Substitutions in a nanobody designed against bacterial thioredoxin

Target, bacterial thioredoxin: MAVEYTDANFKEKVLDSEKLTMVDFWAEWCGPCRAIGPVVEELSKEYNGSVNIGKVNVDQNPQLSINYGITSIPAIIFVKGGKVVDKLVGAQPKSNFVKKIEALK

Starting nanobody (VHH), numbered sequentially along the chain: ELQLVESGGGLVQAGGSLTVSCAASGFTISDYAMHWSRQAPGKERELVATIFRKGSIAYADTVKGRFTISRDNAKNTLYLQMNSLKPEDTAMYYCARFDGITGEQGYWGQGTQVTVSG

The predicted pose of the binder on its target:
Amino acid sequence: MAVEYTDANFKEKVLDSEKLTMVDFWAEWCGPCRAIGPVVEELSKEYNGSVNIGKVNVDQNPQLSINYGITSIPAIIFVKGGKVVDKLVGAQPKSNFVKKIEALK
Amino acid sequence: ELQLVESGGGLVQAGGSLTVSCAASGFTISDYAMHWSRQAPGKERELVATIFRKGSIAYADTVKGRFTISRDNAKNTLYLQMNSLKPEDTAMYYCARFDGITGEQGYWGQGTQVTVSG
């Protein structure tokens, strides 16, 4: 199950982790965001224990969007070693997420 | 037909103030998170300020305390009040819906130029 990342827990759950983390920025009113939600959940199960996979609701977490320069949702950032190492913007097929994860993990 | 139209840009002296506006049509701005972004020549586009659907606001560190984002829901218009302007604030300023792909017509405006001299 994809982890819920917040302004309060992002440092502990993402930045301080040694694992690659995939972070999905989304909102309830964003149709394309809801379309990729099931893909993110599938990946969270498939990579459980090896890659952290979670979501940020931008309506509830205003600071995270601006901290990471998110100008458009859905947006996915990949974080490793406390730094953003890649980004995908817009709805993407599952294979593109898998390619990024495999290249970065 | 979705449309965002920025206006109010211009030339201003360092230390001065300027307000840019963004008129929206085809949708209600209070139903979405809206933002201002800027792009200086040869630089990547950067997020400046966001106003979220429920009214919470976030600013980039480079503009905190100097810029104010707001919206007038009756006029369906987004604003950015810029005070204490610096030459490094010179850029094309864009308003956008947070769910639009960068540059997507209707979701991003065409921009308004702000130039700070001195």

All structures and binding outcomes were computed rather than measured, and should be read as predictions.

1. Carrying p.Ala33Thr/p.Ser56Gly, the nanobody was predicted to form a less stable complex than the starting design, which remained the incumbent. Binder Ala33 in CDR1 had rested against target Trp29, while Ser56 in CDR2 had only grazed target Asp59 and Pro62. The variant could not be placed reliably on the target, so its contacts offered no explanation.

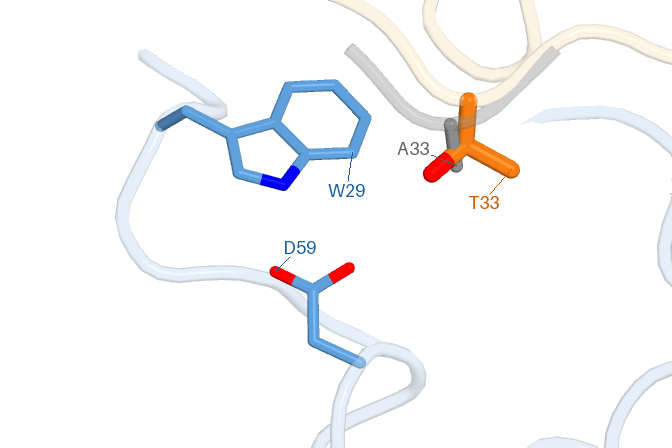
Close-up of p.Ala33Thr with target Trp29 and Asp59, showing the old side chain in gray, the new one in orange and target residues in blue. Each close-up shows one of several predicted models, with close polar atoms joined by dashes; the text follows the consensus of the predictions, so the two can differ.

2. Variant p.Thr50Ile was predicted to be strongly affinity-enhancing and became the incumbent. In CDR2, Thr50 had made no steady contact, whereas Ile50 lay against Ile66 on a target helix. Replacing a hydroxyl with hydrocarbon probably gave that nonpolar side chain a better partner. In CDR3, Phe98 gained contact with target Ile73, and Gly100 lost its backbone hydrogen bond to target Ser72.

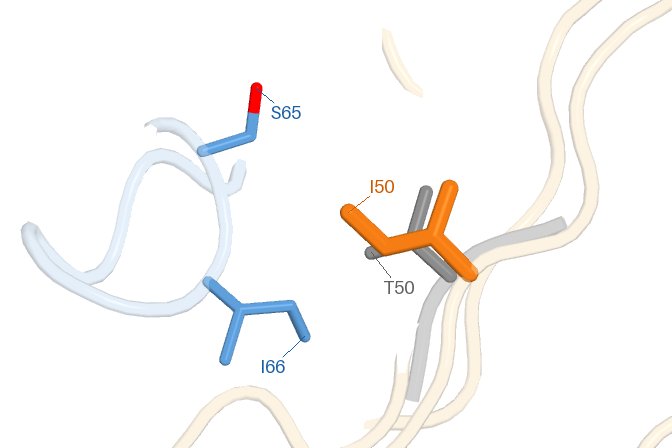
Close-up of p.Thr50Ile with target Ser65 and Ile66.

3. Modelled binding under p.Tyr59Phe/p.Asp99Asn was severely impaired. Position 59 in CDR2 stayed peripheral. In CDR3, Asp99 had touched target Trp29, while Asn99 instead formed a main-chain hydrogen bond with target Ile73. Binder Tyr32 and Ala33 also left Trp29, and binder His35 lost its hydrogen bond to the target Thr71 backbone, so weaker CDR1 engagement may have outweighed the gain.

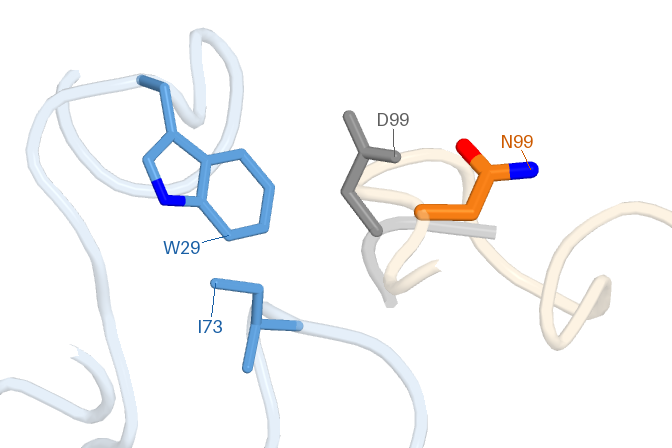
Close-up of p.Asp99Asn with target Trp29 and Ile73.

4. With p.Arg53Met/p.Ala58Leu/p.Phe98Tyr, the modelled complex appeared far less stable than that of the incumbent. In CDR2, Met53 still met target Trp29 but, being uncharged, could not keep the salt bridge to target Asp59. Binder Leu58 added contact with target Gln63, and binder Tyr98 hydrogen-bonded to the target Ile70 backbone. The missing charge pair was a plausible cost, although no round isolated it.

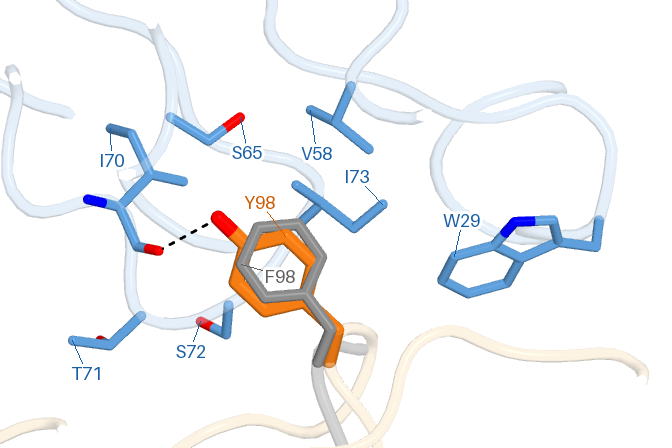
Close-up of p.Phe98Tyr with target Trp29, Val58 and Ile70 to Ile73.

5. The CDR3 variant p.Gly100Thr/p.Ile101Leu was computed to be affinity-lowering. Both positions had been marginal to the interface; now Thr100 reached target Trp29 and Cys30, and Leu101 reached target Val89 and Gly90. However, binder Arg53 lost its salt bridge and binder His35 its hydrogen bond, suggesting that the new contacts came at the expense of more useful ones.

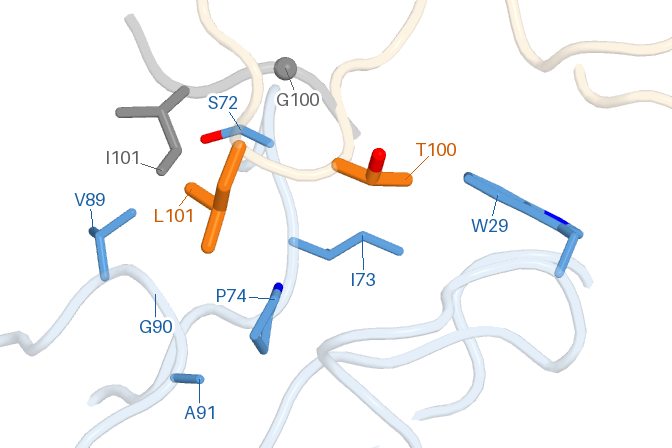
Close-up of p.Gly100Thr/p.Ile101Leu with target residues including Trp29, Ser72, Val89 and Gly90.

6. Predicted binding under p.Ile50Thr/p.Phe98Ser was greatly impaired, and no dependable binding geometry emerged. The first substitution undid round 2. The second removed a ring that had contacted target Trp29, Val58, Ile70, Thr71 and Ile73. Because the starting design had formed a defined interface with Thr50, the small, polar Ser98 was the likely reason this variant did not.

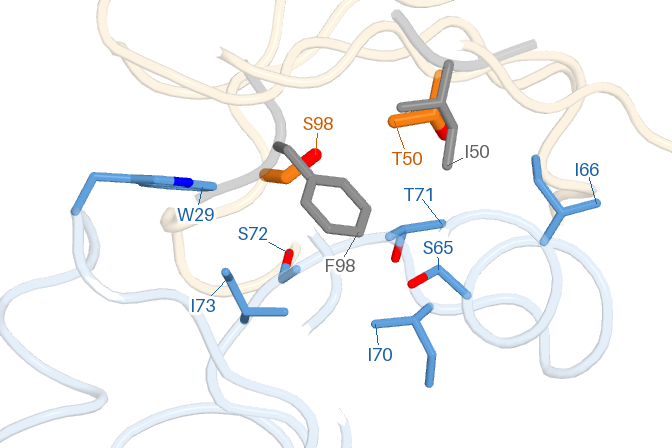
Close-up of p.Ile50Thr/p.Phe98Ser with target Trp29, Ile66 and Ile70 to Ile73.

7. Carrying p.Gly106Glu in CDR3, the complex was predicted to be much less stable than that of the incumbent. Gly106 had made no lasting contact, whereas Glu106 hydrogen-bonded to target Thr71. Binder Tyr59 and Asp99 gained backbone hydrogen bonds, but binder Tyr32 and Ala33 left target Trp29, and binder His35 lost its bond to Thr71. Accommodating the glutamate apparently disturbed CDR1 more than the new bonds could repay.

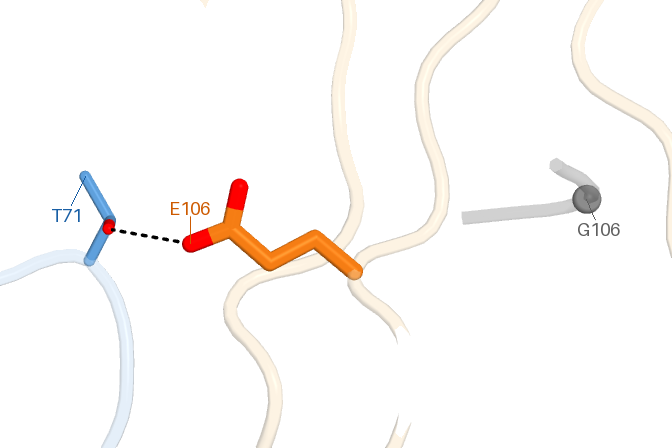
Close-up of p.Gly106Glu with target Thr71, the old binder laid onto the new pose.

8. Variant p.Ala33Ile/p.Phe52Ile/p.Ile101Ser was predicted to be affinity-enhancing and became the incumbent. Binder Ile33 kept the contact with target Trp29 and extended to Val58 and Asp59, both previously touched by binder Phe52. The smaller Ile52 in CDR2 sat against target Gln60 and Pro62, while binder Ser101 only brushed target Pro32. The nanobody shifted, bringing its Ile50 onto Pro62 and giving its Glu104 a backbone hydrogen bond to target Ser72. The binder His35 hydrogen bond was lost here too, so it was evidently dispensable. Complementary size changes at positions 33 and 52 may have improved the fit, but no substitution could be credited alone.

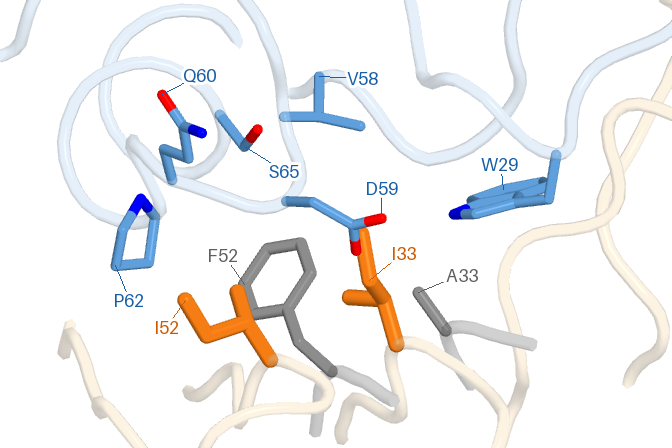
Close-up of p.Ala33Ile/p.Phe52Ile with target Trp29, Val58, Asp59, Gln60 and Pro62.

9. Computed binding under p.Ile33Tyr/p.Asp99Phe was sharply impaired. Binder Tyr33 hydrogen-bonded to target Asp59 but gave up Trp29, and binder Phe99 paired its backbone with target Thr71 and Ile73, where Asp99 had scarcely engaged. Meanwhile, binder Ile50 and Ile52 both came away from target Pro62, a loss of nonpolar contact that the polar gains may not have offset.

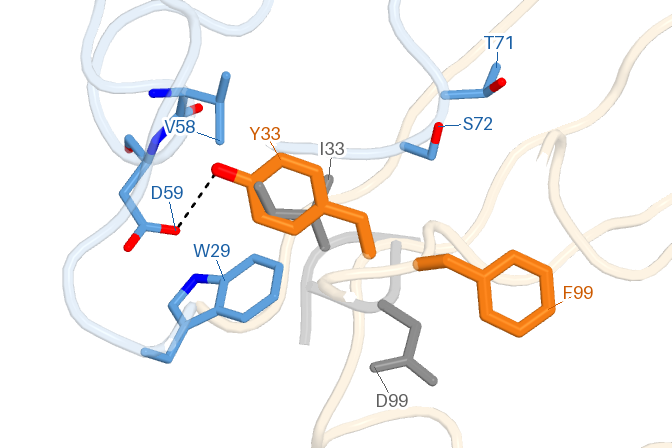
Close-up of p.Ile33Tyr/p.Asp99Phe with target Trp29, Val58, Asp59, Thr71 and Ser72.

10. With p.Phe98Asn, the modelled complex appeared less stable than that of the incumbent. Binder Phe98 had spanned target Trp29, Val58, Ile70 and Thr71, whereas Asn98 retained only Thr71. This lone substitution suggested that the largely hydrophobic patch was poorly served by a short, polar amide.

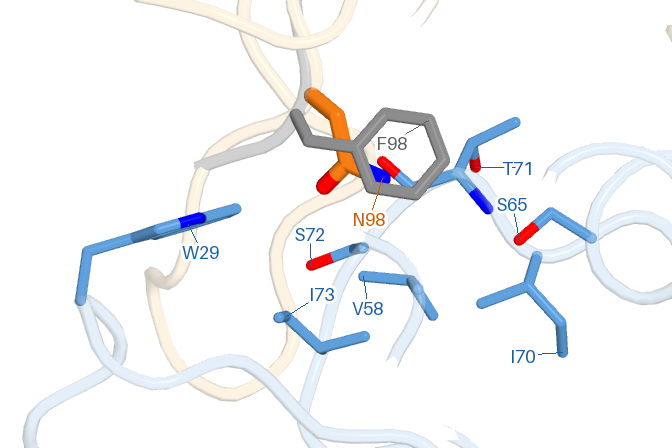
Close-up of p.Phe98Asn with target residues including Trp29, Val58, Ile70 and Thr71.

11. Variant p.His35Thr/p.Ala58Leu was predicted to be strongly affinity-lowering. His35 in CDR1 had lain against target Thr71, and Ala58 in CDR2 against target Pro62 and Gln63. The variant's position on the target was too uncertain to reveal a cause. Leu58 had also accompanied a large setback in round 4, likewise alongside other substitutions.

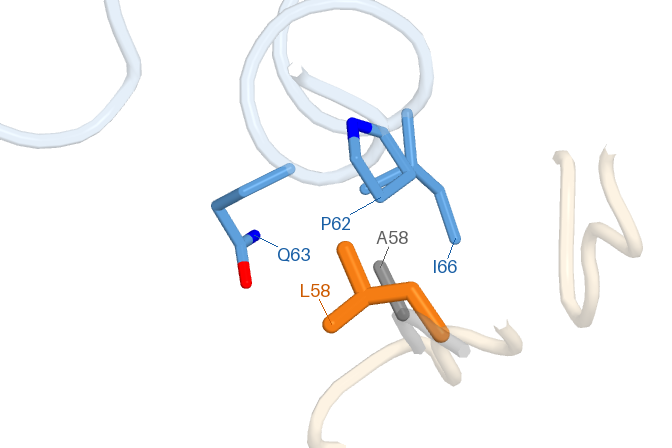
Close-up of p.Ala58Leu with target Pro62, Gln63 and Ile66.

12. Binding under p.Ile33Ser/p.Ile50Thr/p.Phe98Leu was expected to be impaired. Binder Ser33 lost target Trp29 and Val58 and hardly reached Asp59. Binder Thr50 still met target Pro62 and Ile66, though with a more polar side chain, and binder Leu98 touched target Trp29, Thr71 and Ser72. Round 2 made Thr50 a likely contributor, and the shortened residue 33 may have added to the cost.

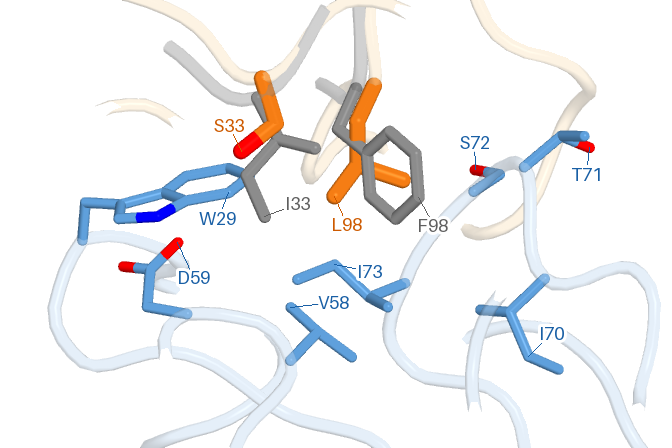
Close-up of p.Ile33Ser/p.Phe98Leu with target Trp29, Val58, Asp59 and Ile70 to Ile73.

13. Carrying p.Ile33Thr/p.Ser101Asn/p.Gly106Asp, the complex was computed to be far less stable than that of the incumbent. Binder Thr33 hydrogen-bonded to target Asp59 but no longer covered Trp29 or Val58. In CDR3, Asn101 stayed marginal, Asp106 found no steady partner, and Glu104 lost its bond to target Ser72. Both reduced nonpolar contact at 33 and an acidic residue at 106, as in round 7, were possible causes.

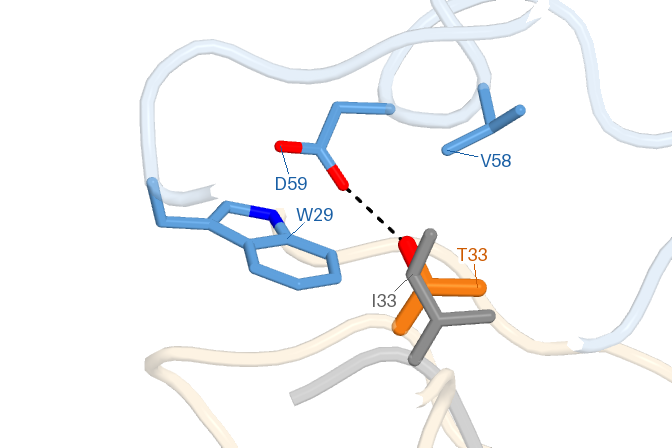
Close-up of p.Ile33Thr with target Trp29, Val58 and Asp59.

14. Variant p.Ile52Trp/p.Gly100Ala was modelled as strongly affinity-lowering. Binder Trp52 spread across target Val58, Asp59, Pro62 and Ser65, and binder Ala100 settled against target Trp29 and Cys30. However, binder Ile33 lost Val58 and Asp59, and binder Ile50 lost Pro62. The bulky indole appeared to displace its neighbours from surface they had already covered.

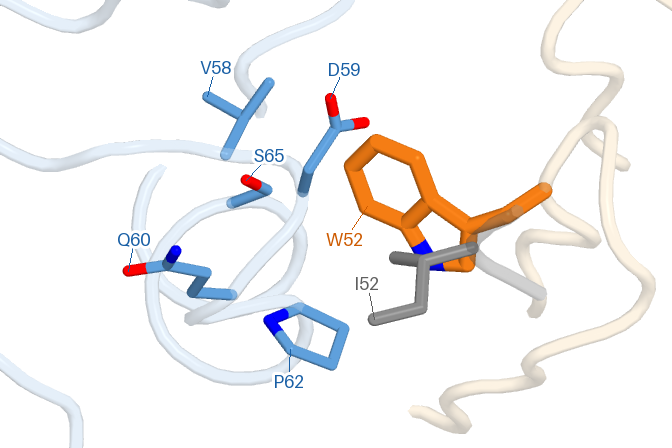
Close-up of p.Ile52Trp with target Val58, Asp59, Gln60, Pro62 and Ser65.

15. Predicted binding under p.Ile33Tyr/p.Ala58Arg was severely impaired. Binder Tyr33 kept target Trp29 this time and hydrogen-bonded to Asp59, but lost Val58, while the longer binder Arg58 reached target Ile66. As in round 9, binder Ile50 and Ile52 both left target Pro62. The recurrence suggested that tyrosine at 33 was too large to let CDR2 sit closely against the helix.

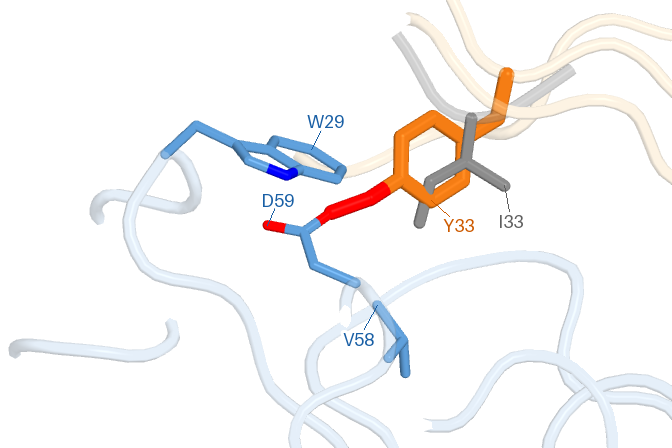
Close-up of p.Ile33Tyr with target Trp29, Val58 and Asp59.

16. With p.Ile52Phe/p.Gln105Asn, the predicted complex appeared much less stable than that of the incumbent. The restored binder Phe52 reclaimed target Val58 and Asp59, while binder Ile33 lost Asp59, binder Phe98 lost Val58, and binder Ile50 lost target Pro62. Position 105 in CDR3 went from faint contact to no steady contact. As in round 14, an aromatic ring at 52 seemed to compete with Ile33 for space.

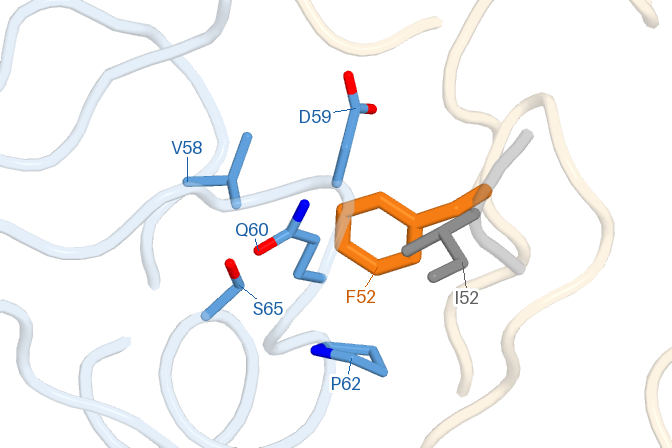
Close-up of p.Ile52Phe with target Val58, Asp59, Gln60, Pro62 and Ser65.

17. Variant p.Ile33Lys/p.Gly100Leu was predicted to lower affinity greatly. Lysine introduced a charge where binder Ile33 had covered target Trp29, Val58 and Asp59, and leucine added bulk where binder Gly100 had skimmed target Trp29 to Pro32 and Ile73. Either might have been disruptive, but no trustworthy arrangement of the complex was obtained to distinguish them.

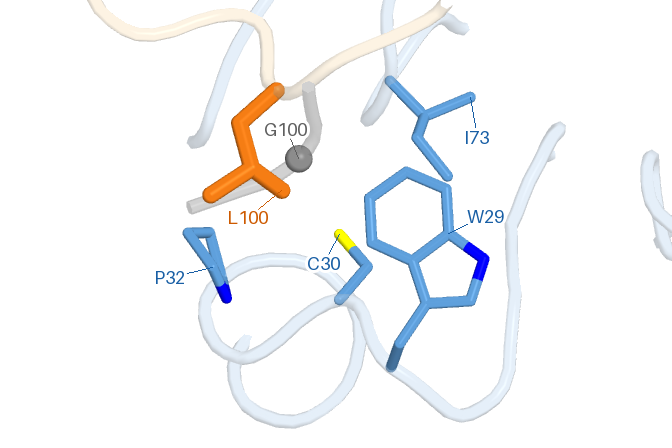
Close-up of p.Gly100Leu with target Trp29, Cys30, Pro32 and Ile73.

18. Modelled binding under p.Phe98Leu/p.Thr102Asp was improved, and this CDR3 variant became the incumbent. Binder Leu98 kept target Trp29 and Thr71 and exchanged Val58 and Ile70 for Ile73. Binder Thr102 had only grazed target Pro32, whereas Asp102 hydrogen-bonded to the target Ala91 backbone. Binder Asp99 gained a hydrogen bond to target Ser72 as binder Glu104 lost its own. Leucine probably preserved enough hydrophobic contact while aspartate added a polar anchor, but their effects were not separated, and Leu98 had also appeared in the setback of round 12.

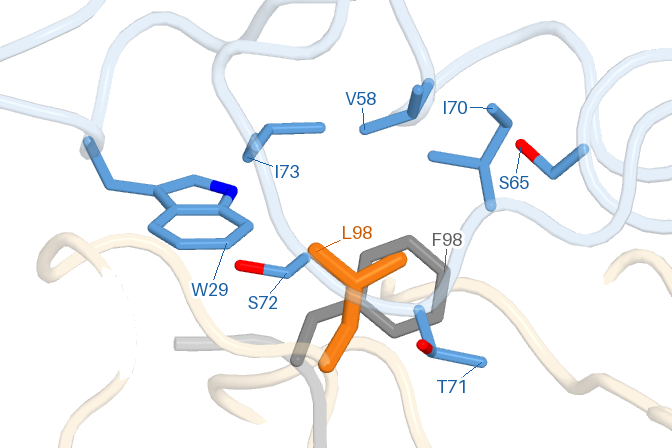
Close-up of p.Phe98Leu with target Trp29, Val58 and Ile70 to Ile73.

The design from round 18 was the best overall and was predicted to bind far better than the starting nanobody. It carried p.Ala33Ile/p.Thr50Ile/p.Phe52Ile/p.Phe98Leu/p.Ile101Ser/p.Thr102Asp, accumulated in rounds 2, 8 and 18, and its interface was modelled with confidence.

Final nanobody: ELQLVESGGGLVQAGGSLTVSCAASGFTISDYIMHWSRQAPGKERELVAIIIRKGSIAYADTVKGRFTISRDNAKNTLYLQMNSLKPEDTAMYYCARLDGSDGEQGYWGQGTQVTVSG

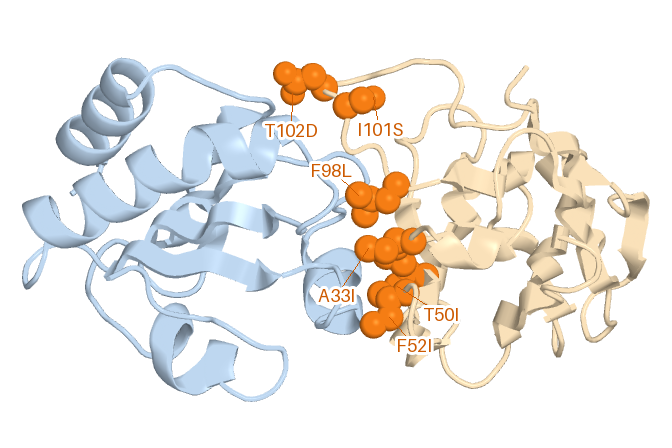
The whole final complex, with the target in pale blue, the binder in pale orange and side chains that differ from the start as orange spheres.

Against this thioredoxin, the predictions favored medium-sized aliphatic side chains at the centre of the interface. Binder Ile33 covered target Trp29 and Val58, Ile50 covered target Pro62 and Ile66, Ile52 lay against target Pro62, and Leu98 bridged target Trp29, Thr71 and Ile73. Single substitutions supported isoleucine over threonine at 50 and phenylalanine over asparagine at 98; the other preferences at these positions were inferred from combinations.

Around that centre, the favored design kept binder Arg53 paired with target Asp59, a small Ala58 beside the target helix, and binder His35, Leu47 and Trp108 against target Thr71. Hydrogen bonds joined binder Asp99 to target Thr71 through Ile73, binder Asp102 to the target Ala91 backbone, and the binder Tyr59 backbone to target Gln63.

The predictions disfavored variants with polar, charged or aromatic residues at binder position 33, aromatic residues at 52 alongside Ile33, small polar residues at 98, larger residues at 58 or 100, and acidic residues at 106. Added hydrogen bonds or bulk generally failed to improve predicted binding when they came with lost nonpolar contact at target Trp29, Val58 or Pro62.